User: The target is the ascorbate-specific PTS system EIIA component from Bacilli.

Target sequence: MLKQYLSEDTMQHKTSVDNWEEAITVAARPLLNKGVIDESYVEAMIDSVEKNGPYIVLKDYFALPHAQAGAGVNEVGMSLLTLEESVDLKGNEVKVFLVLAAVDASAHLDALSEVSQLLMDDEKYEVVLQGDLEKIRQLIEEGNE

Starting minibinder sequence: LPPENMTRKQLIERIAELYREIKEAAANGDKARGKELAAEMIPVLKEADDPKYYNTLWEVVKILVEMPN

A model of the two together, with the target as the first chain:
Amino acid sequence: MLKQYLSEDTMQHKTSVDNWEEAITVAARPLLNKGVIDESYVEAMIDSVEKNGPYIVLKDYFALPHAQAGAGVNEVGMSLLTLEESVDLKGNEVKVFLVLAAVDASAHLDALSEVSQLLMDDEKYEVVLQGDLEKIRQLIEEGNE
Amino acid sequence: LPPENMTRKQLIERIAELYREIKEAAANGDKARGKELAAEMIPVLKEADDPKYYNTLWEVVKILVEMPN
């Protein structure tokens, strides 16, 4: 999934953004531009964090923004935003926003499984946190398990 | 017993069993065992085909990513 859906046009690196709402919006923008998601999905991701708190933070500095599968999602997609300066997400510092758009529960399970394997490998996790998109792409292309 | 041959009741019971074993692996600091159990859980969750099990996998992932190497 990561190799299939993360490419140069869905990956971004920035120094900073103003807040976590903007981070999610900026991270999702490539998927909006490609028609993978509707604007309603971006709103749903932000609303879910406001309603449920920082549940999307899976590991220090790393968030997986997502909302209900299929609502405002036209295809499976992923996009990545890495930041040099962290933003506060309800008491959590975050530098990496990996947006997940899934059309069904099976795609959600597959994505979460692959992301978890990445986060459980300390060396891969550190590469992602450093935010060098070329190194991250190489890590994803290798996809070795 | 492969998940495709399980009844719905068997799938639900297997998911609960795997979840308990993952918590035990985490309590024991056994990251390799936890990874193996999570990998085994995924096809069971897919066969059960119930959206609520996304939350189950999410909880499992949070447990495992917080384990030290």

All structures and binding outcomes here are computed predictions, not measurements.

Binder K31, in helix 2, touches target M120 and hydrogen-bonds to its backbone. What does K31Q do?

Expert: The mutant ranks worse, so the starting design remains the template. No reliable pose emerges, but the shorter, neutral glutamine may struggle to keep that bond.

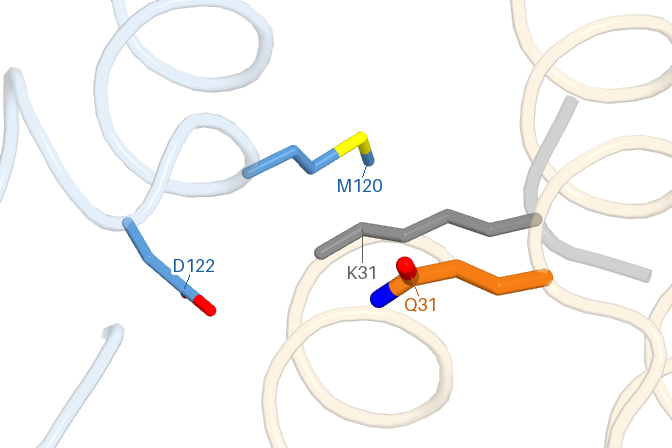
K31Q near target M120 and D122, with the old side chain gray, the new one orange and target residues blue. These views use one predicted model apiece and draw its polar contacts as dashes; the text follows the consensus of the predictions, so the two can differ.

User: Binder L45 contacts target L109, V61 meets target L58, L112 and S116, and binder L64 touches target M120. What about L45F, V61R and L64F together?

Expert: Predicted affinity decreases sharply, and the binder's placement is uncertain. Crowding or a buried charge could be responsible, though no single substitution can be blamed.

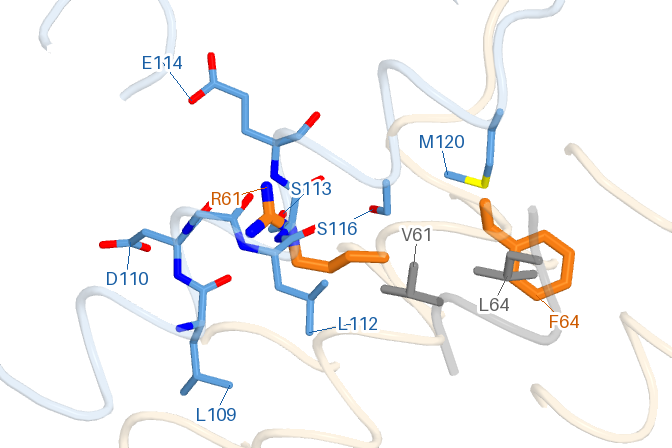
V61R and L64F laid onto the template's pose, near target L112, S116 and M120.

User: Binder Y54, in helix 3, hydrogen-bonds to target H66 and also touches H108 and L112. How does Y54F fare?

Expert: It scores above the template and replaces it. Phenylalanine gives up the hydrogen bond, keeps those neighbors and adds target L100. The ring probably settles better here without its polar hydroxyl.

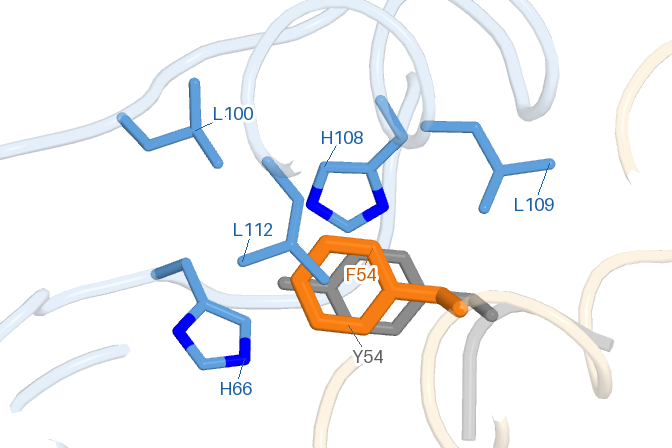
Y54F among target H66, L100, H108 and L112.

User: And if F54S removes that ring from those neighbors?

Expert: The mutant is expected to be a much weaker binder. Serine makes no lasting contact, and other interactions vanish, including binder P51 with target A105. A small polar group presumably leaves the ring's space unfilled.

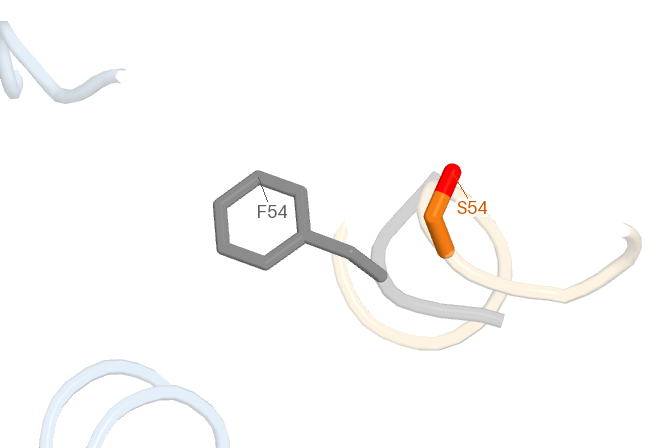
F54S, with the old binder laid onto the new pose.

User: Binder A16, in helix 1, has no stable contact, I42 touches target S113, and W58 spans target Y55, I56, L58, L64, H66 and L112. What of A16P, I42V and W58E?

Expert: This combination ranks worse. V42 only grazes the target, while E58 hydrogen-bonds to target H66 and H108 but loses Y55, I56 and L64. Those bonds may not repay the lost hydrophobic contact, although proline could also disturb helix 1.

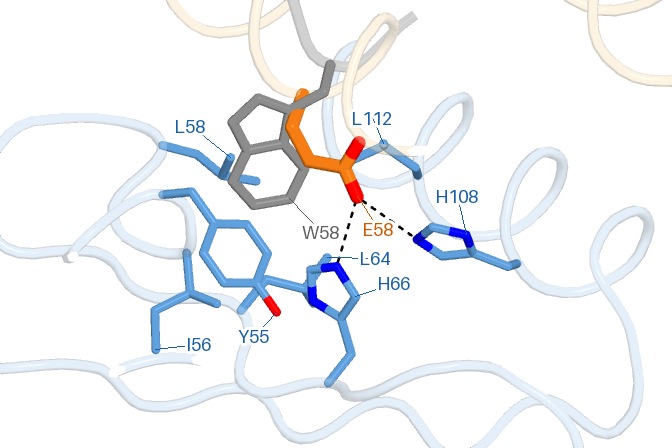
W58E with target I56, L58, H66, H108 and L112.

User: Binder L64 rests against target M120. What happens with L64W alone?

Expert: It scores far below the template, with no dependable pose. The earlier mutant containing L64F also fares badly, suggesting little room for an aromatic ring here.

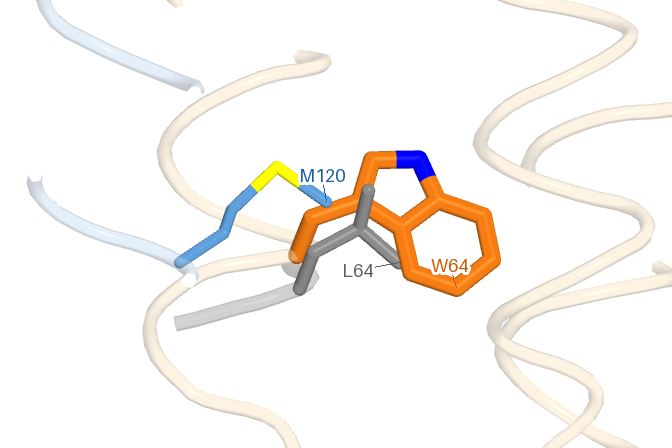
L64W beside target M120.

User: Binder K46, in helix 2, forms a salt bridge with target D110. How about K46Y?

Expert: Predicted affinity decreases greatly. The binder adopts another pose, with tyrosine touching target Q68 and hydrogen-bonding to H108. The charge pair probably helps hold the original arrangement.

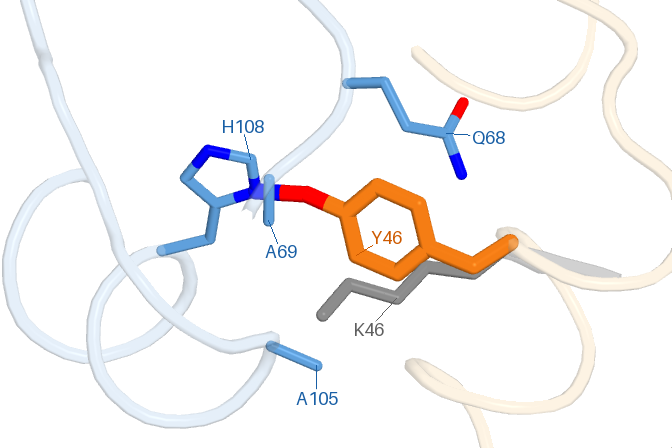
K46Y near target Q68 and H108, with the old binder laid onto the new pose.

User: Binder A38, also in helix 2, makes no consistent contact. What does A38M do?

Expert: It ranks far better and becomes the template. M38 reaches target M120, as binder V65 now does too. Enclosing that hydrophobic side chain apparently outweighs the losses, which include binder K35's hydrogen bond to the M120 backbone.

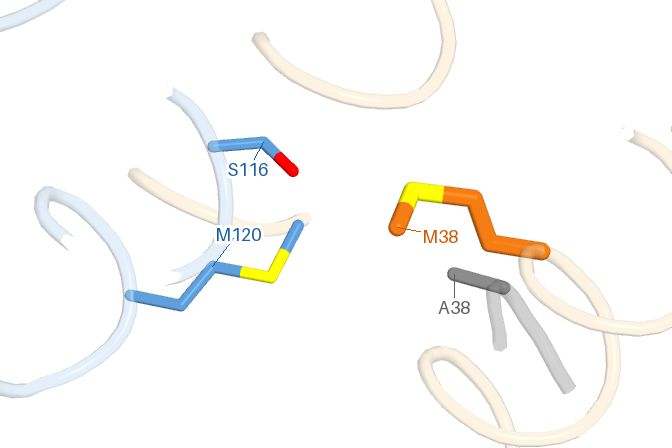
A38M beside target S116 and M120.

User: Along that helix, A39 lacks a regular partner, I42 now just brushes target S113, and L45 meets target L109. What about A39L, I42V and L45M?

Expert: Predicted affinity increases, and all three substitutions carry forward. L39 reaches target Q117, V42 sits against S113, and M45 retains L109. Binder K46 also gains target S106, while V65 loses target M120 but bonds to K59. The helix may fit more closely, though the credit cannot be divided.

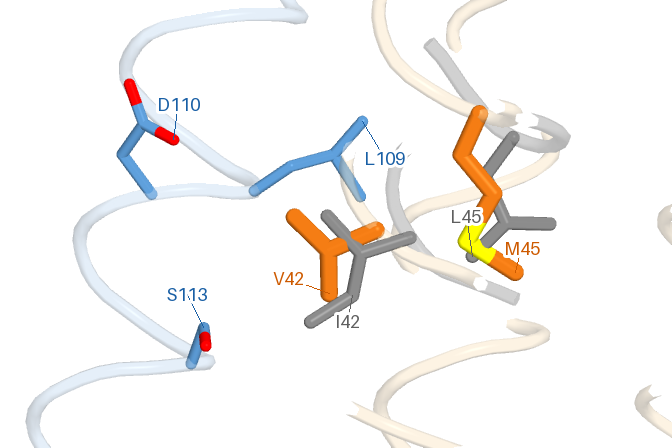
I42V and L45M near target L109, D110 and S113.

User: Binder E66, in helix 3, has no persistent target contact. Does E66D matter?

Expert: The ranking is essentially unchanged, and the template keeps E66. Aspartate finds no partner either, which fits a position contributing little to the interface.

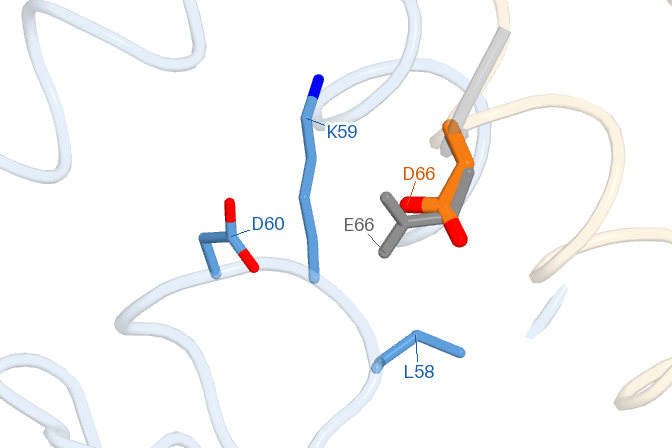
E66D with target L58, K59 and D60.

User: Binder L39 touches target Q117, V65 contacts target K59 and L119, and N69 hydrogen-bonds to target D122. How do L39H, V65Y and N69R fare?

Expert: A much weaker binder is expected. R69 forms a salt bridge with target D122, but H39 hardly reaches Q117 and Y65 loses L119 and the backbone bond to K59. Binder K31 also releases target M120. The new charge pair seemingly cannot offset these losses.

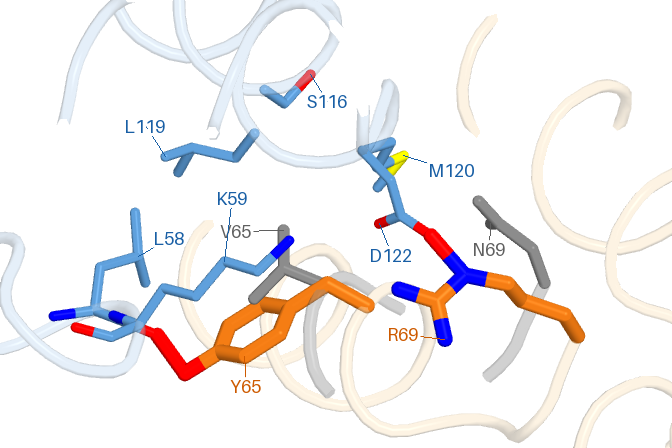
V65Y and N69R near target K59, L119 and D122.

User: Binder F54 currently lies against target H66, H108 and L112. What about F54A?

Expert: That mutant scores below the template. Alanine merely skims target H108, L109 and L112. As with serine, it is probably too small to replace the ring.

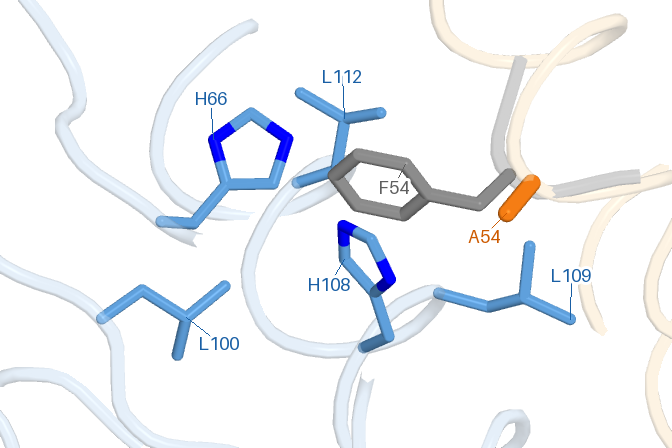
F54A among target H66, H108, L109 and L112.

User: Binder V42 meets target S113, K46 pairs with target D110, and L57 touches target L109 and L112. What follows from V42W, K46T and L57W?

Expert: The mutant ranks far worse. W42 hydrogen-bonds to target S116, and W57 spreads across target L58, L64, L112, V115 and S116. However, the salt bridge disappears, and binder K31 and M45 lose their partners. The missing charge, the added bulk or both may be responsible.

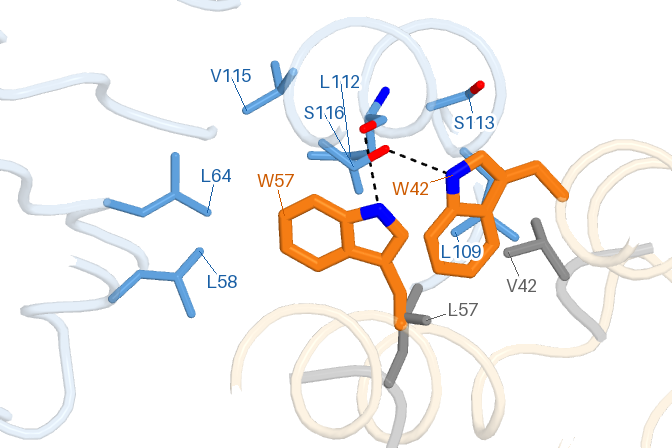
L57W and V42W near target L58, L112, S113 and S116.

User: Binder K31 holds target M120, F54 meets target H66, H108 and L112, and L57 meets target L109 and L112. What about K31R, F54M and L57F?

Expert: Predicted affinity decreases. R31 keeps the backbone bond and forms a salt bridge with target D122, while F57 adds target S113. Yet M54 loses target H66 and L112, and binder M38 leaves target M120. That lost packing plausibly outweighs the gains.

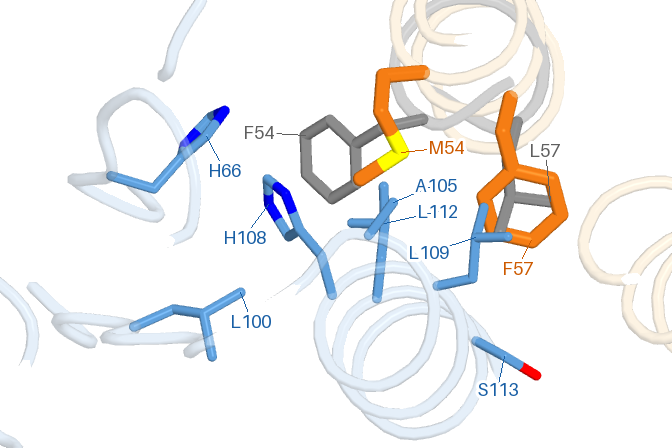
F54M and L57F with target H66, H108, L109 and L112.

User: Binder M38 lies against target S116 and M120. What does M38D do?

Expert: It scores far below the template. The pose changes, leaving aspartate in marginal contact with target S106. A short, charged side chain is probably ill suited to covering M120.

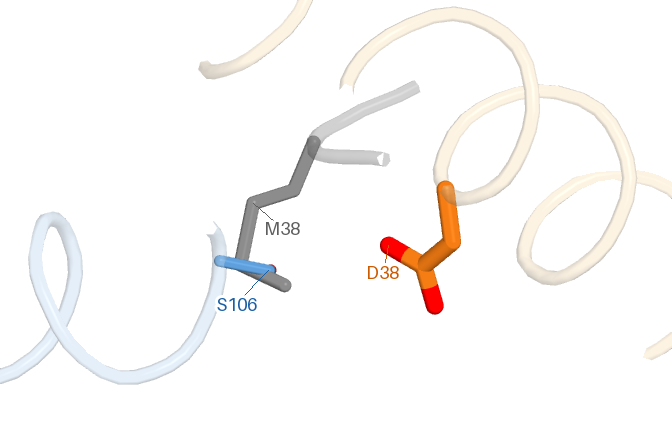
M38D near target S106, with the old binder laid onto the new pose.

User: Binder V42 sits against target S113. How does V42R compare?

Expert: It is expected to be a far weaker binder. Arginine touches and hydrogen-bonds to S113, while binder K46 loses target S106. These modest contact changes do not explain so large a drop.

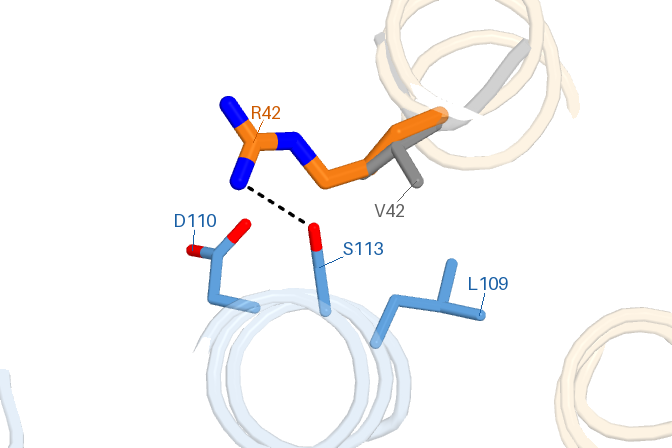
V42R near target L109, D110 and S113.

User: And L57Q, where the binder's leucine contacts target L109 and L112?

Expert: This mutant ranks worse. Glutamine keeps L109 and hydrogen-bonds to target H108 and the A105 backbone, but loses L112. Binder K31, K35 and M38 also stop packing against target M120. Polar bonds seem a poor exchange for hydrophobic contact here.

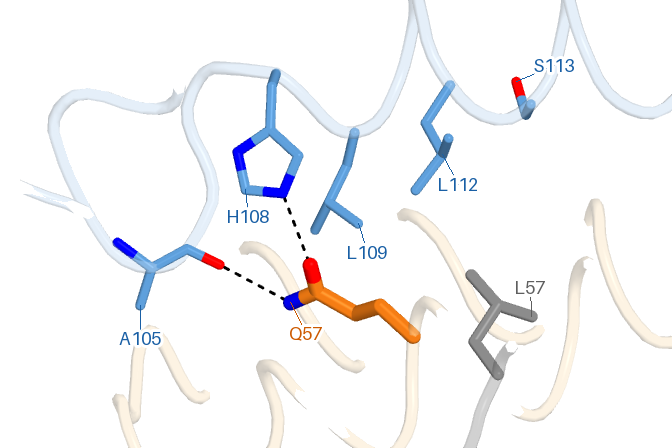
L57Q among target A105, H108, L109 and L112.

User: Which design ranks best overall, and what does this target want from a binder?

Expert: The template carrying A38M, A39L, I42V, L45M and Y54F ranks far better than the start, and its interface is predicted with confidence.

Its sequence: LPPENMTRKQLIERIAELYREIKEAAANGDKARGKELMLEMVPVMKEADDPKYFNTLWEVVKILVEMPN

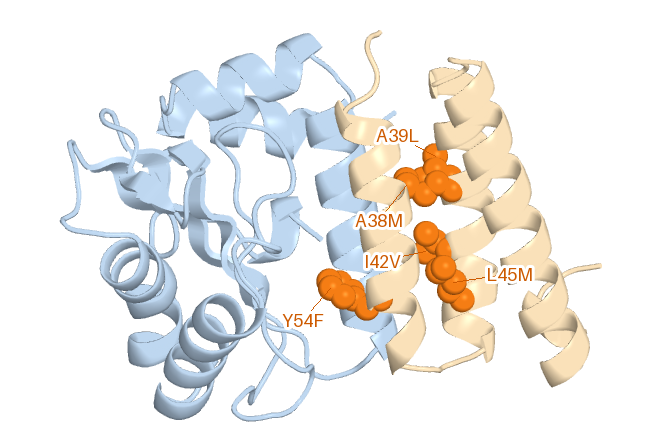
The whole final complex, with the target pale blue, the binder pale orange and side chains that differ from the start as orange spheres.

The predictions favor a hydrophobic face on helix 3: phenylalanine at 54 against target H66, H108 and L112, leucine at 57 against target L109 and L112, and tryptophan at 58 over target I56, L58 and L64. Aliphatic side chains at binder positions 61, 64 and 65 extend that face.

On helix 2, they favor methionine at 38 to cover target M120, lysine at 31 to bond with that residue's backbone, and lysine at 46 to pair with target D110. Binder L39, V42 and M45 are supported only as a group.

The predictions disfavor small residues at 54, glutamine at 57, aspartate at 38, bulky side chains at 42 or 64, and loss of the D110 salt bridge. Mutants that gain hydrogen bonds or charge pairs while surrendering hydrophobic packing tend to rank worse.